Side-chain replacements in a minibinder against a bacterial HotDog ACOT-type protein

The target was a bacterial HotDog ACOT-type domain-containing protein.

Target sequence: MKIDASRFPALKAPPEVQQPPKPPSKSLITLSTLMMPEHANHLGNVHGGVIMKLVDEAAAIAAMRHAGSPAVTVAMDSMSFKQPVQVGDLLICNAMVTFTHRSSMEVEVHVTAEDPVTGETTHTNSAYLVFVALGADARPRAVPTLALETDADRERFEAGAERQRARLARRDKERRFSTPPREG

Starting binder sequence: MTDKEIDEILELAAQQTVANGFFGEPQHQFFYALDQYFDEPLSDEAYDDRLKRFVKFLQKELAKAQ

Predicted structure:
Amino acid sequence: MKIDASRFPALKAPPEVQQPPKPPSKSLITLSTLMMPEHANHLGNVHGGVIMKLVDEAAAIAAMRHAGSPAVTVAMDSMSFKQPVQVGDLLICNAMVTFTHRSSMEVEVHVTAEDPVTGETTHTNSAYLVFVALGADARPRAVPTLALETDADRERFEAGAERQRARLARRDKERRFSTPPREG
Amino acid sequence: MTDKEIDEILELAAQQTVANGFFGEPQHQFFYALDQYFDEPLSDEAYDDRLKRFVKFLQKELAKAQ
């Protein structure tokens, strides 16, 4: 694949406008999807990649609501399930922006599976994704800060800051490992 | 920030782009690196410089995958 830097297209985005802080609750979105046979293997277990795609879609909406602009996924933490999601389950993704940095946002997605006949639900896990907001020139743009209105908002923000520090620490280790040590 | 530090950051972003294909577009890790490591608004010239370096490293990484 050949990549020409001049071919990065401008995205359709509103002009940059300074926005006031927004609480996490203003980005809240719920997407529900019925799991169909095309989502699963021959045993009826839904592929993890399908779940992750739906999680990413829900998270993108939350990120765009917070930013007031298009946003792109730049990181996604791994997620594990205690039990398989099966064909016939209703997969419910509740997404909300819980941490922000300059142009980036972390979105927490609470994923559950529900039997639509019985109403029985299984809490699976939270997924954490990072998005970067883009301006009209297709460059990163600053996002509104979060208005932390509750103790829960503050706790989620602090947890997001810790996850960001961990992601940076892992990147710093990878950088040092990939570069020969210098004598100094 | 030194040229070497800039290159290390952008080379790692290029490596992550190849490794993390499910994020889709190749420029996404470049945007993340801009957010995390480059504090000031970049001039058009500095932005173009960073982008050209990233693309160069990305082409190098794609060649390794063949």
């Amino acid at each position: 694949m050949k990549i020409d830097a001049s071919r990065f297209p401008a995205l359709k985005a509103p002009p940059e406008v300074q926005q006031p802080p927004k609480p996490p609750s203003k980005s809240l979105i719920t997407l529900s999807t019925l799991m169909m046979p095309e989502h699963a293997n021959h045993l009826g277990n839904v592929h993890g990649g399908v779940i992750m795609k739906l999680v990413d879609e829900a998270a993108a909406i939350a990120a765009m609501r917070h930013a007031g602009s298009p946003a792109v996924t730049v990181a996604m933490d791994s997620m594990s399930f205690k039990q398989p999601v099966q064909v016939g389950d209703l997969l419910i993704c509740n997404a909300m922006v819980t941490f922000t940095h300059r142009s980036s946002m972390e979105v927490e997605v609470h994923v559950t599976a529900e039997d639509p006949v019985t109403g029985e639900t299984t809490h699976t896990n939270s997924a954490y994704l990072v998005f970067v907001a883009l301006g009209a020139d297709a460059r990163p743009r600053a996002v509104p800060t979060l208005a932390l209105e509750t103790d829960a908002d503050r706790e989620r923000f602090e947890a997001g800051a810790e996850r960001q520090r961990a992601r940076l620490a892992r990147r710093d280790k990878e950088r040092r490992f990939s570069t020969p040590p210098r004598e100094g | 920030m030194t040229d070497k530090e800039i290159d290390e950051i952008l080379e790692l972003a290029a490596q992550q782009t190849v490794a993390n294909g499910f994020f889709g577009e190749p420029q996404h890790q470049f945007f993340y690196a801009l957010d995390q490591y480059f504090d000031e608004p970049l001039s058009d010239e500095a932005y173009d410089d960073r982008l050209k370096r990233f693309v160069k490293f990305l082409q190098k990484e794609l060649a390794k995958a063949q």

Every structure here was computed, and every verdict on binding came from a predicted interface rather than a measurement.

The first round tried D35Y, which came out behind the starting design in the prediction. Asp35, on the binder's second helix, had made hydrogen bonds along the target's His101, Arg102, Ser103 and Ser104, some of them to the backbone. With tyrosine there, the binder could not be placed reliably. A large ring probably did not fit a site that had closed around a compact polar group.

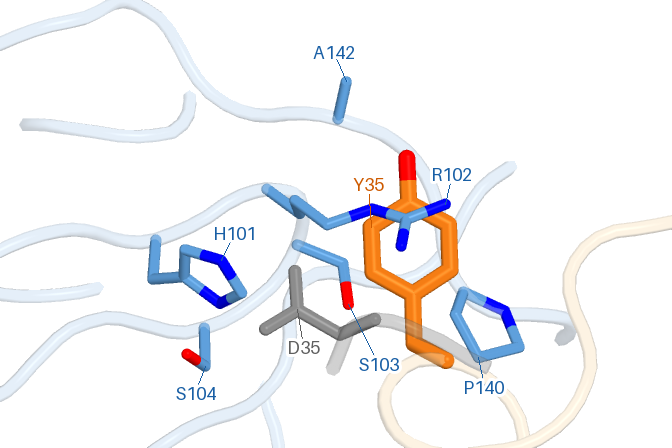
D35Y beside target His101 to Ser104, with the old side chain gray, the new one orange and target residues blue. Each close-up shows one of several predicted models, with close polar atoms joined by dashes; the text counts only contacts that most of the models share.

Y47E came out far behind in the prediction. Tyr47, on the binder's third helix, had rested against target Arg139, and the variant had no dependable pose. Although glutamate can pair with arginine, the result suggested that the broad face of the ring was worth more here than an opposite charge.

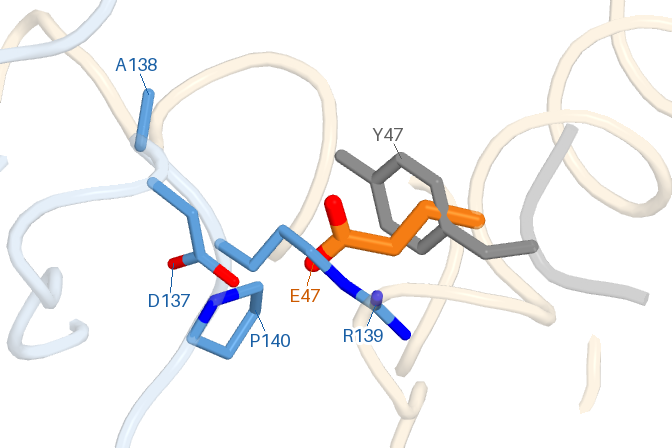
Y47E laid onto the earlier pose, beside target Asp137 to Pro140.

With D39L, the design fell behind in the prediction. Asp39, in the loop after the binder's second helix, had lain against target Arg102 and formed a salt bridge with it, whereas leucine only grazed that arginine. The lost charge pair was not necessarily the cause, since weaker packing or a greasy side chain in this loop could also have been responsible.

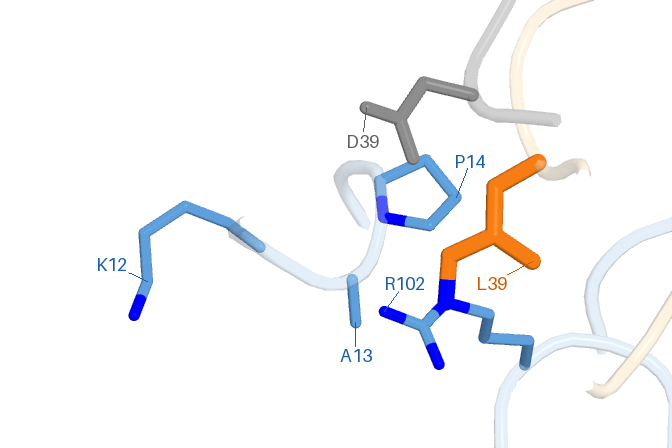
D39L near target Arg102 and Lys12 to Pro14, with the old binder laid onto the new pose.

The next round, D35Q, finished about level with the starting design. Binder Gln35 kept a hydrogen bond to target Ser104 and another from its own backbone to target Arg102. The pose shifted: binder Asn20 reached the backbone of target Arg167, while binder Gln16 lost its bonds to target Arg171 and Glu174. Set beside the tyrosine result, this suggested that position 35 could do without a charge if it stayed slim and polar.

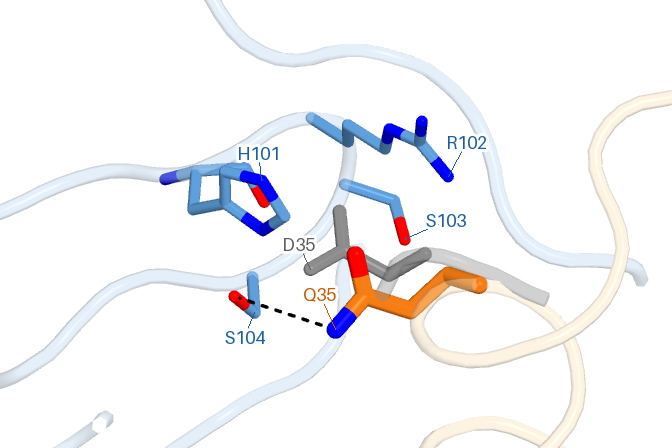
D35Q with target His101, Arg102, Ser103 and Ser104.

F38W made no real difference to the prediction. Either ring, in this binder loop, only brushed target Arg102. Elsewhere, binder Gln36 gained a hydrogen bond to target Arg171 and binder Asp39 lost its salt bridge, so that bridge did not appear indispensable.

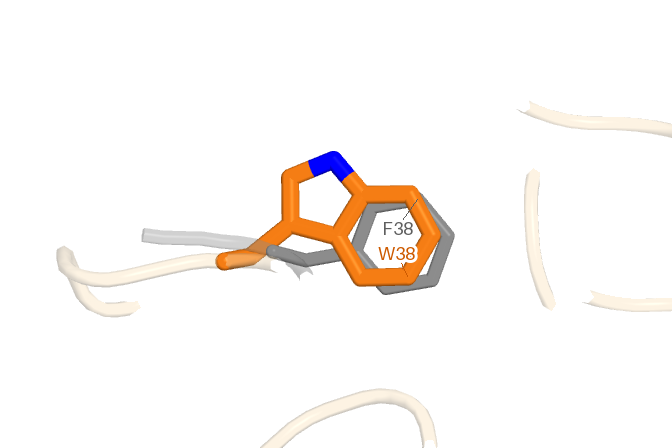
F38W, with no target residue near enough to be drawn.

K4Y also came out about even. Neither lysine nor tyrosine at this spot on the binder's first helix held a lasting contact with the target. The bridge from binder Asp39 to target Arg102 again disappeared without evident cost.

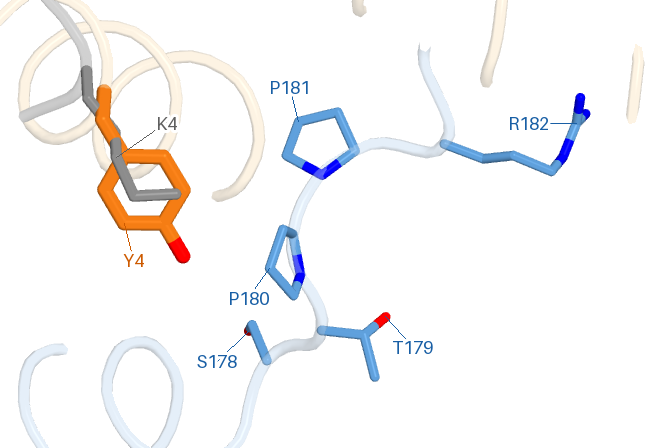
K4Y with target Ser178 to Arg182.

The prediction was much the same for L34M. Leu34, on the binder's second helix, had leaned on target Pro140; methionine gave that up and scarcely reached target Arg102. A new salt bridge between binder Asp48 and target Arg139 may have offset the loss.

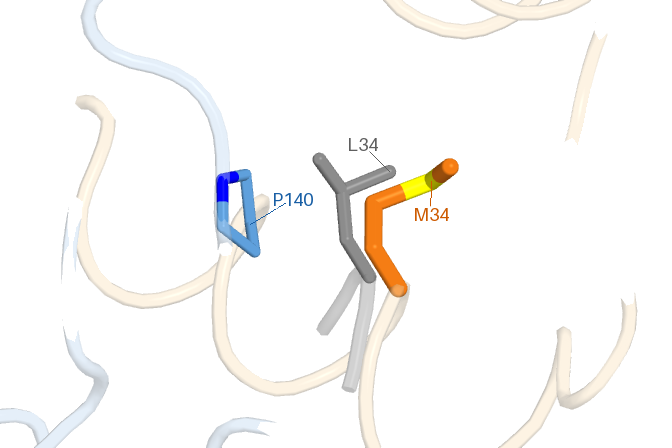
L34M next to target Pro140.

L51I came out neither ahead nor behind. On the binder's third helix, isoleucine kept the leucine's contact with target Phe8 and added target Ala5, while binder Phe23 slipped off target Met76. The two aliphatic shapes seemed to serve this nonpolar patch about equally.

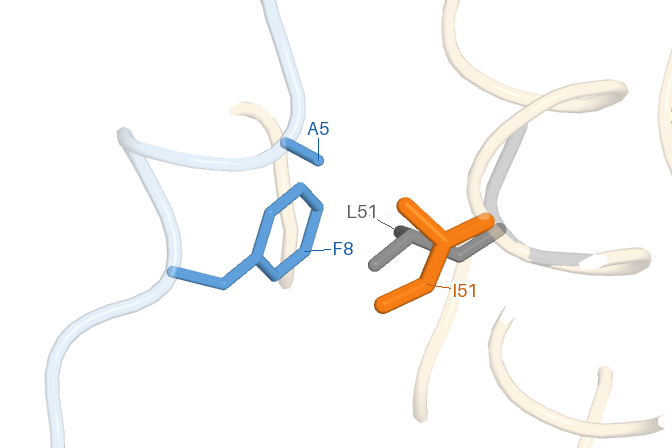
L51I beside target Ala5 and Phe8.

L12Y left the prediction essentially unchanged. Leu12, on the binder's first helix, had lain along target Arg171 and Arg175. Tyrosine kept both and added packing and a hydrogen bond with target Glu174, though binder Gln16 lost its bond to target Arg171. None of the replacements to this point was carried forward.

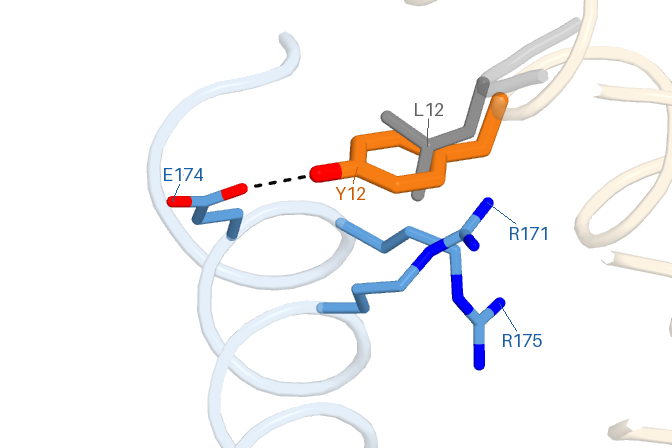
L12Y with target Arg171, Glu174 and Arg175.

Q16M put the design far behind in the prediction. Gln16, on the binder's first helix, had hydrogen-bonded to target Arg171 and Glu174, and the methionine variant found no trustworthy placement. A polar amide plausibly suited these charged neighbors better. Still, both bonds had vanished in D35Q without harm, so their loss alone did not explain so large a drop.

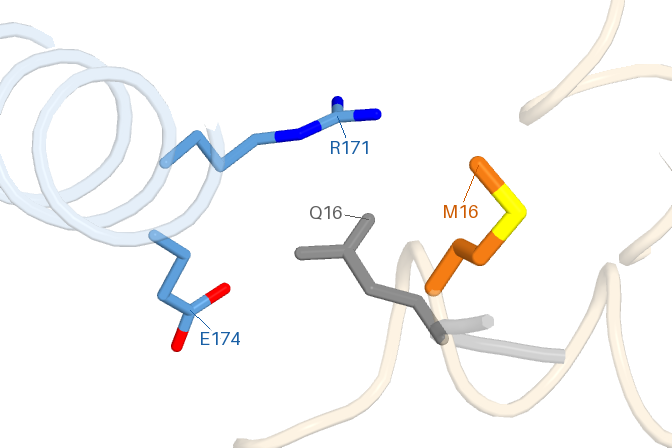
Q16M laid onto the earlier pose, beside target Arg171 and Glu174.

Q36L came out ahead of the starting design in the prediction. Gln36, on the binder's second helix, had sat against target Leu168; leucine held that contact and extended it to Gln164, one turn away on the same target helix. A nonpolar side chain was probably the better partner for the target's leucine. This variant became the best design so far and the base for the next round.

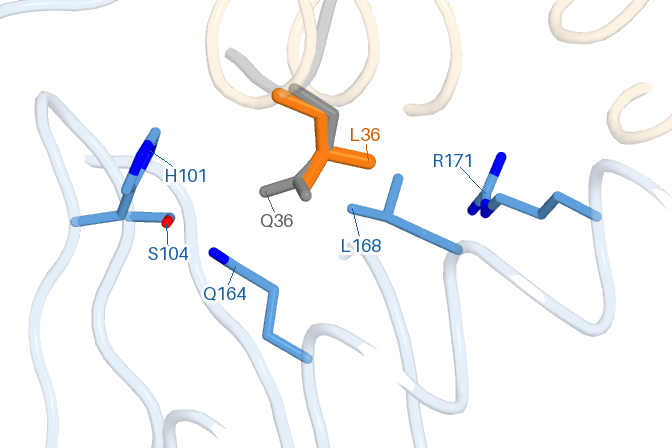
Q36L with target Gln164, Leu168 and Arg171, as well as His101 and Ser104.

Adding D48R dropped the design far behind the Q36L variant in the prediction. Asp48, on the binder's third helix, had made only glancing contact with target Arg139, yet with arginine no convincing pose emerged. Repulsion between the two arginines was a likely reason, particularly as binder Asp44 and Tyr47 had engaged that same target residue at the start.

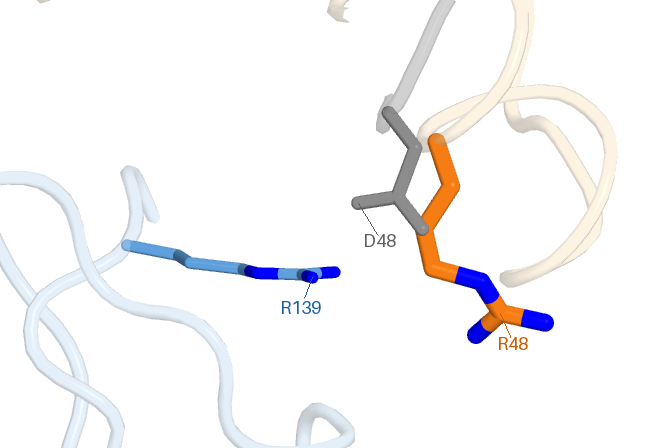
D48R laid onto the earlier pose, near target Arg139.

L51Y ran about level with the best design so far. Binder Leu51 had been touching target Ala5 and Phe8, whereas tyrosine made no consistent contact, and the nearby binder residues Phe54 and Val55 let go of target Phe8 and Asp4, respectively. Together with L51I, this implied that little depended on this stretch of the third helix.

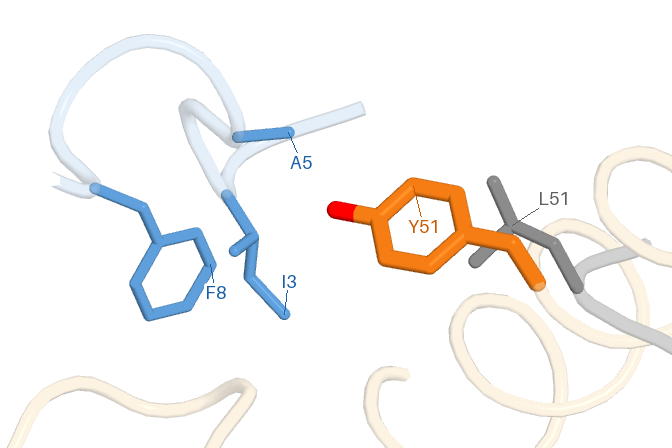
L51Y near target Ile3, Ala5 and Phe8.

F23L likewise moved the prediction very little. Phe23, in the loop between the binder's first two helices, had covered Thr73, Val74 and Ala75 on a target strand. Leucine had no stable hold there, and binder Phe22 also left target Met76. The contacts did not explain why so much packing could be spared.

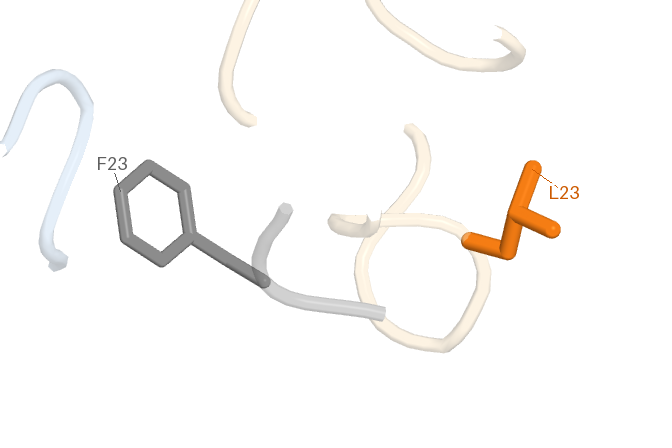
F23L with the old binder laid onto the new pose and no target residue near enough to be drawn.

With F31N, the design came out far ahead in the prediction. Phe31, on the binder's second helix, had pressed against target Leu134 and Pro140. Asparagine stayed against the proline and made a hydrogen bond to the backbone of target Ala138. The binder also shifted, bringing its Gln16 onto target Leu168 and its Asn20 onto target Arg167, while its Glu8 left target Arg175. A small amide may have suited the target loop's available backbone better than a ring, or removing bulk may have let the binder settle differently; the round could not separate the two. Q36L+F31N became the best design so far.

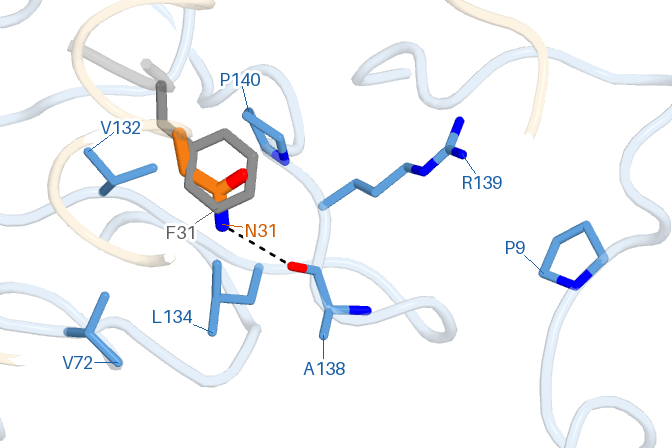
F31N among target Val132, Leu134, Ala138, Arg139 and Pro140.

H28G, made on that background, moved ahead in the prediction. His28, on the binder's second helix, had rested on target Val72, and glycine only skimmed target Val72 and Val74. The pose moved again: binder Glu8 gained packing against target Ile3 and Phe8 and a salt bridge to target Arg7, while binder Asp35 lost a hydrogen bond to target Ser103. Since glycine has no side chain to offer and usually destabilizes a helix, the gain probably came from making room for this repositioning. The replacement was kept.

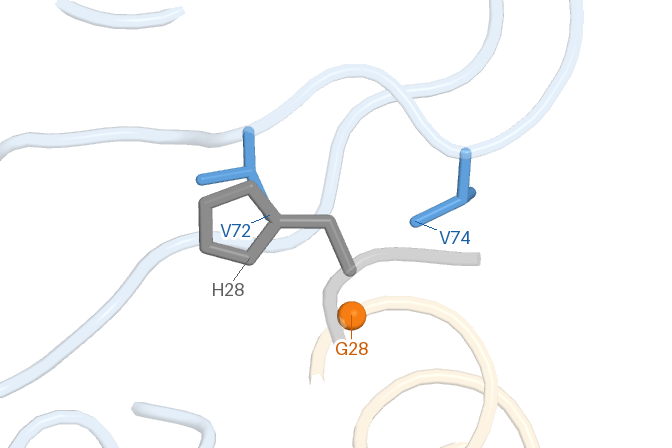
H28G beside target Val72 and Val74.

N20D landed far behind the best design so far in the prediction. Asn20, on the binder's first helix, had nestled against target Arg167 and Arg170, hydrogen-bonding to the backbone of the former and also to the latter. Aspartate made only a salt bridge to target Arg170, the pose shifted, and binder Glu8 lost its contacts with target Ile3, Arg7 and Phe8. Unlike an amide, a carboxylate cannot donate a hydrogen bond to a backbone carbonyl, which may be why the charge pair was a poor trade. Asparagine stayed.

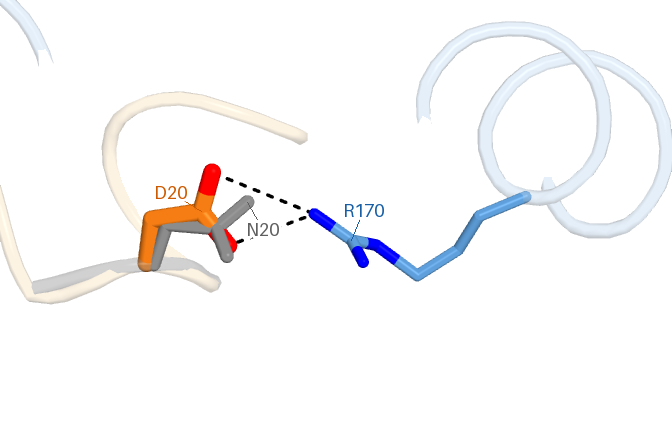
N20D beside target Arg170, with the old binder laid onto the new pose.

The best design overall was Q36L+F31N+H28G, which came out far ahead of the start in the prediction and had a confidently modelled interface.

Its sequence: MTDKEIDEILELAAQQTVANGFFGEPQGQFNYALDLYFDEPLSDEAYDDRLKRFVKFLQKELAKAQ

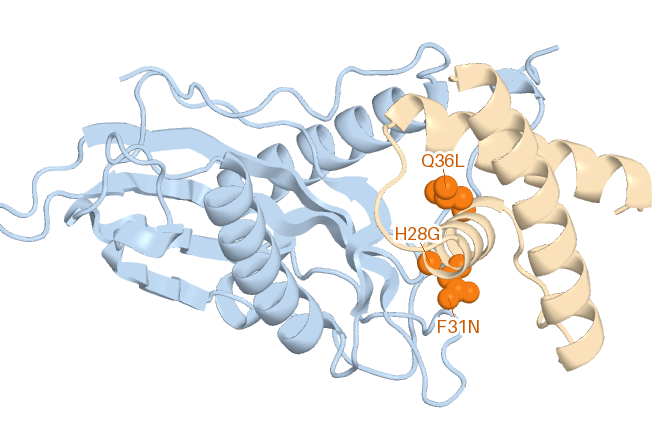
The whole final complex, with the target pale blue, the binder pale orange and the side chains that differ from the start as orange spheres.

Against this target, the predictions favored a binder whose second helix carried a slim polar residue at 35 for target His101 to Ser104, leucine at 36 for target Leu168, and a small amide at 31 for the backbone of target Ala138. Glycine at 28 helped, though it was tried only alongside Asn31 and Leu36. Binder Tyr32 covered target Val74, Val130 and Val132 but was never varied. On the binder's first helix, the predictions preferred the amides Gln16 and Asn20, which ended up bonded to the backbone of target Leu168 and Arg167. Further along the binder, they preferred aspartate to leucine at 39, and Tyr47 with acidic neighbors facing target Arg139.

The changes to avoid, by these predictions, were a bulky ring at binder position 35, methionine at 16, a carboxylate at 20 or 47, and a positive charge at 48. The replacements tried at 4, 12, 23, 34, 38 and 51 mattered little, although all preceded the shifts that gave the final pose. Larger side chains brought no predicted gain in binding; the gains came with a better nonpolar match at 36 and less bulk at 28 and 31.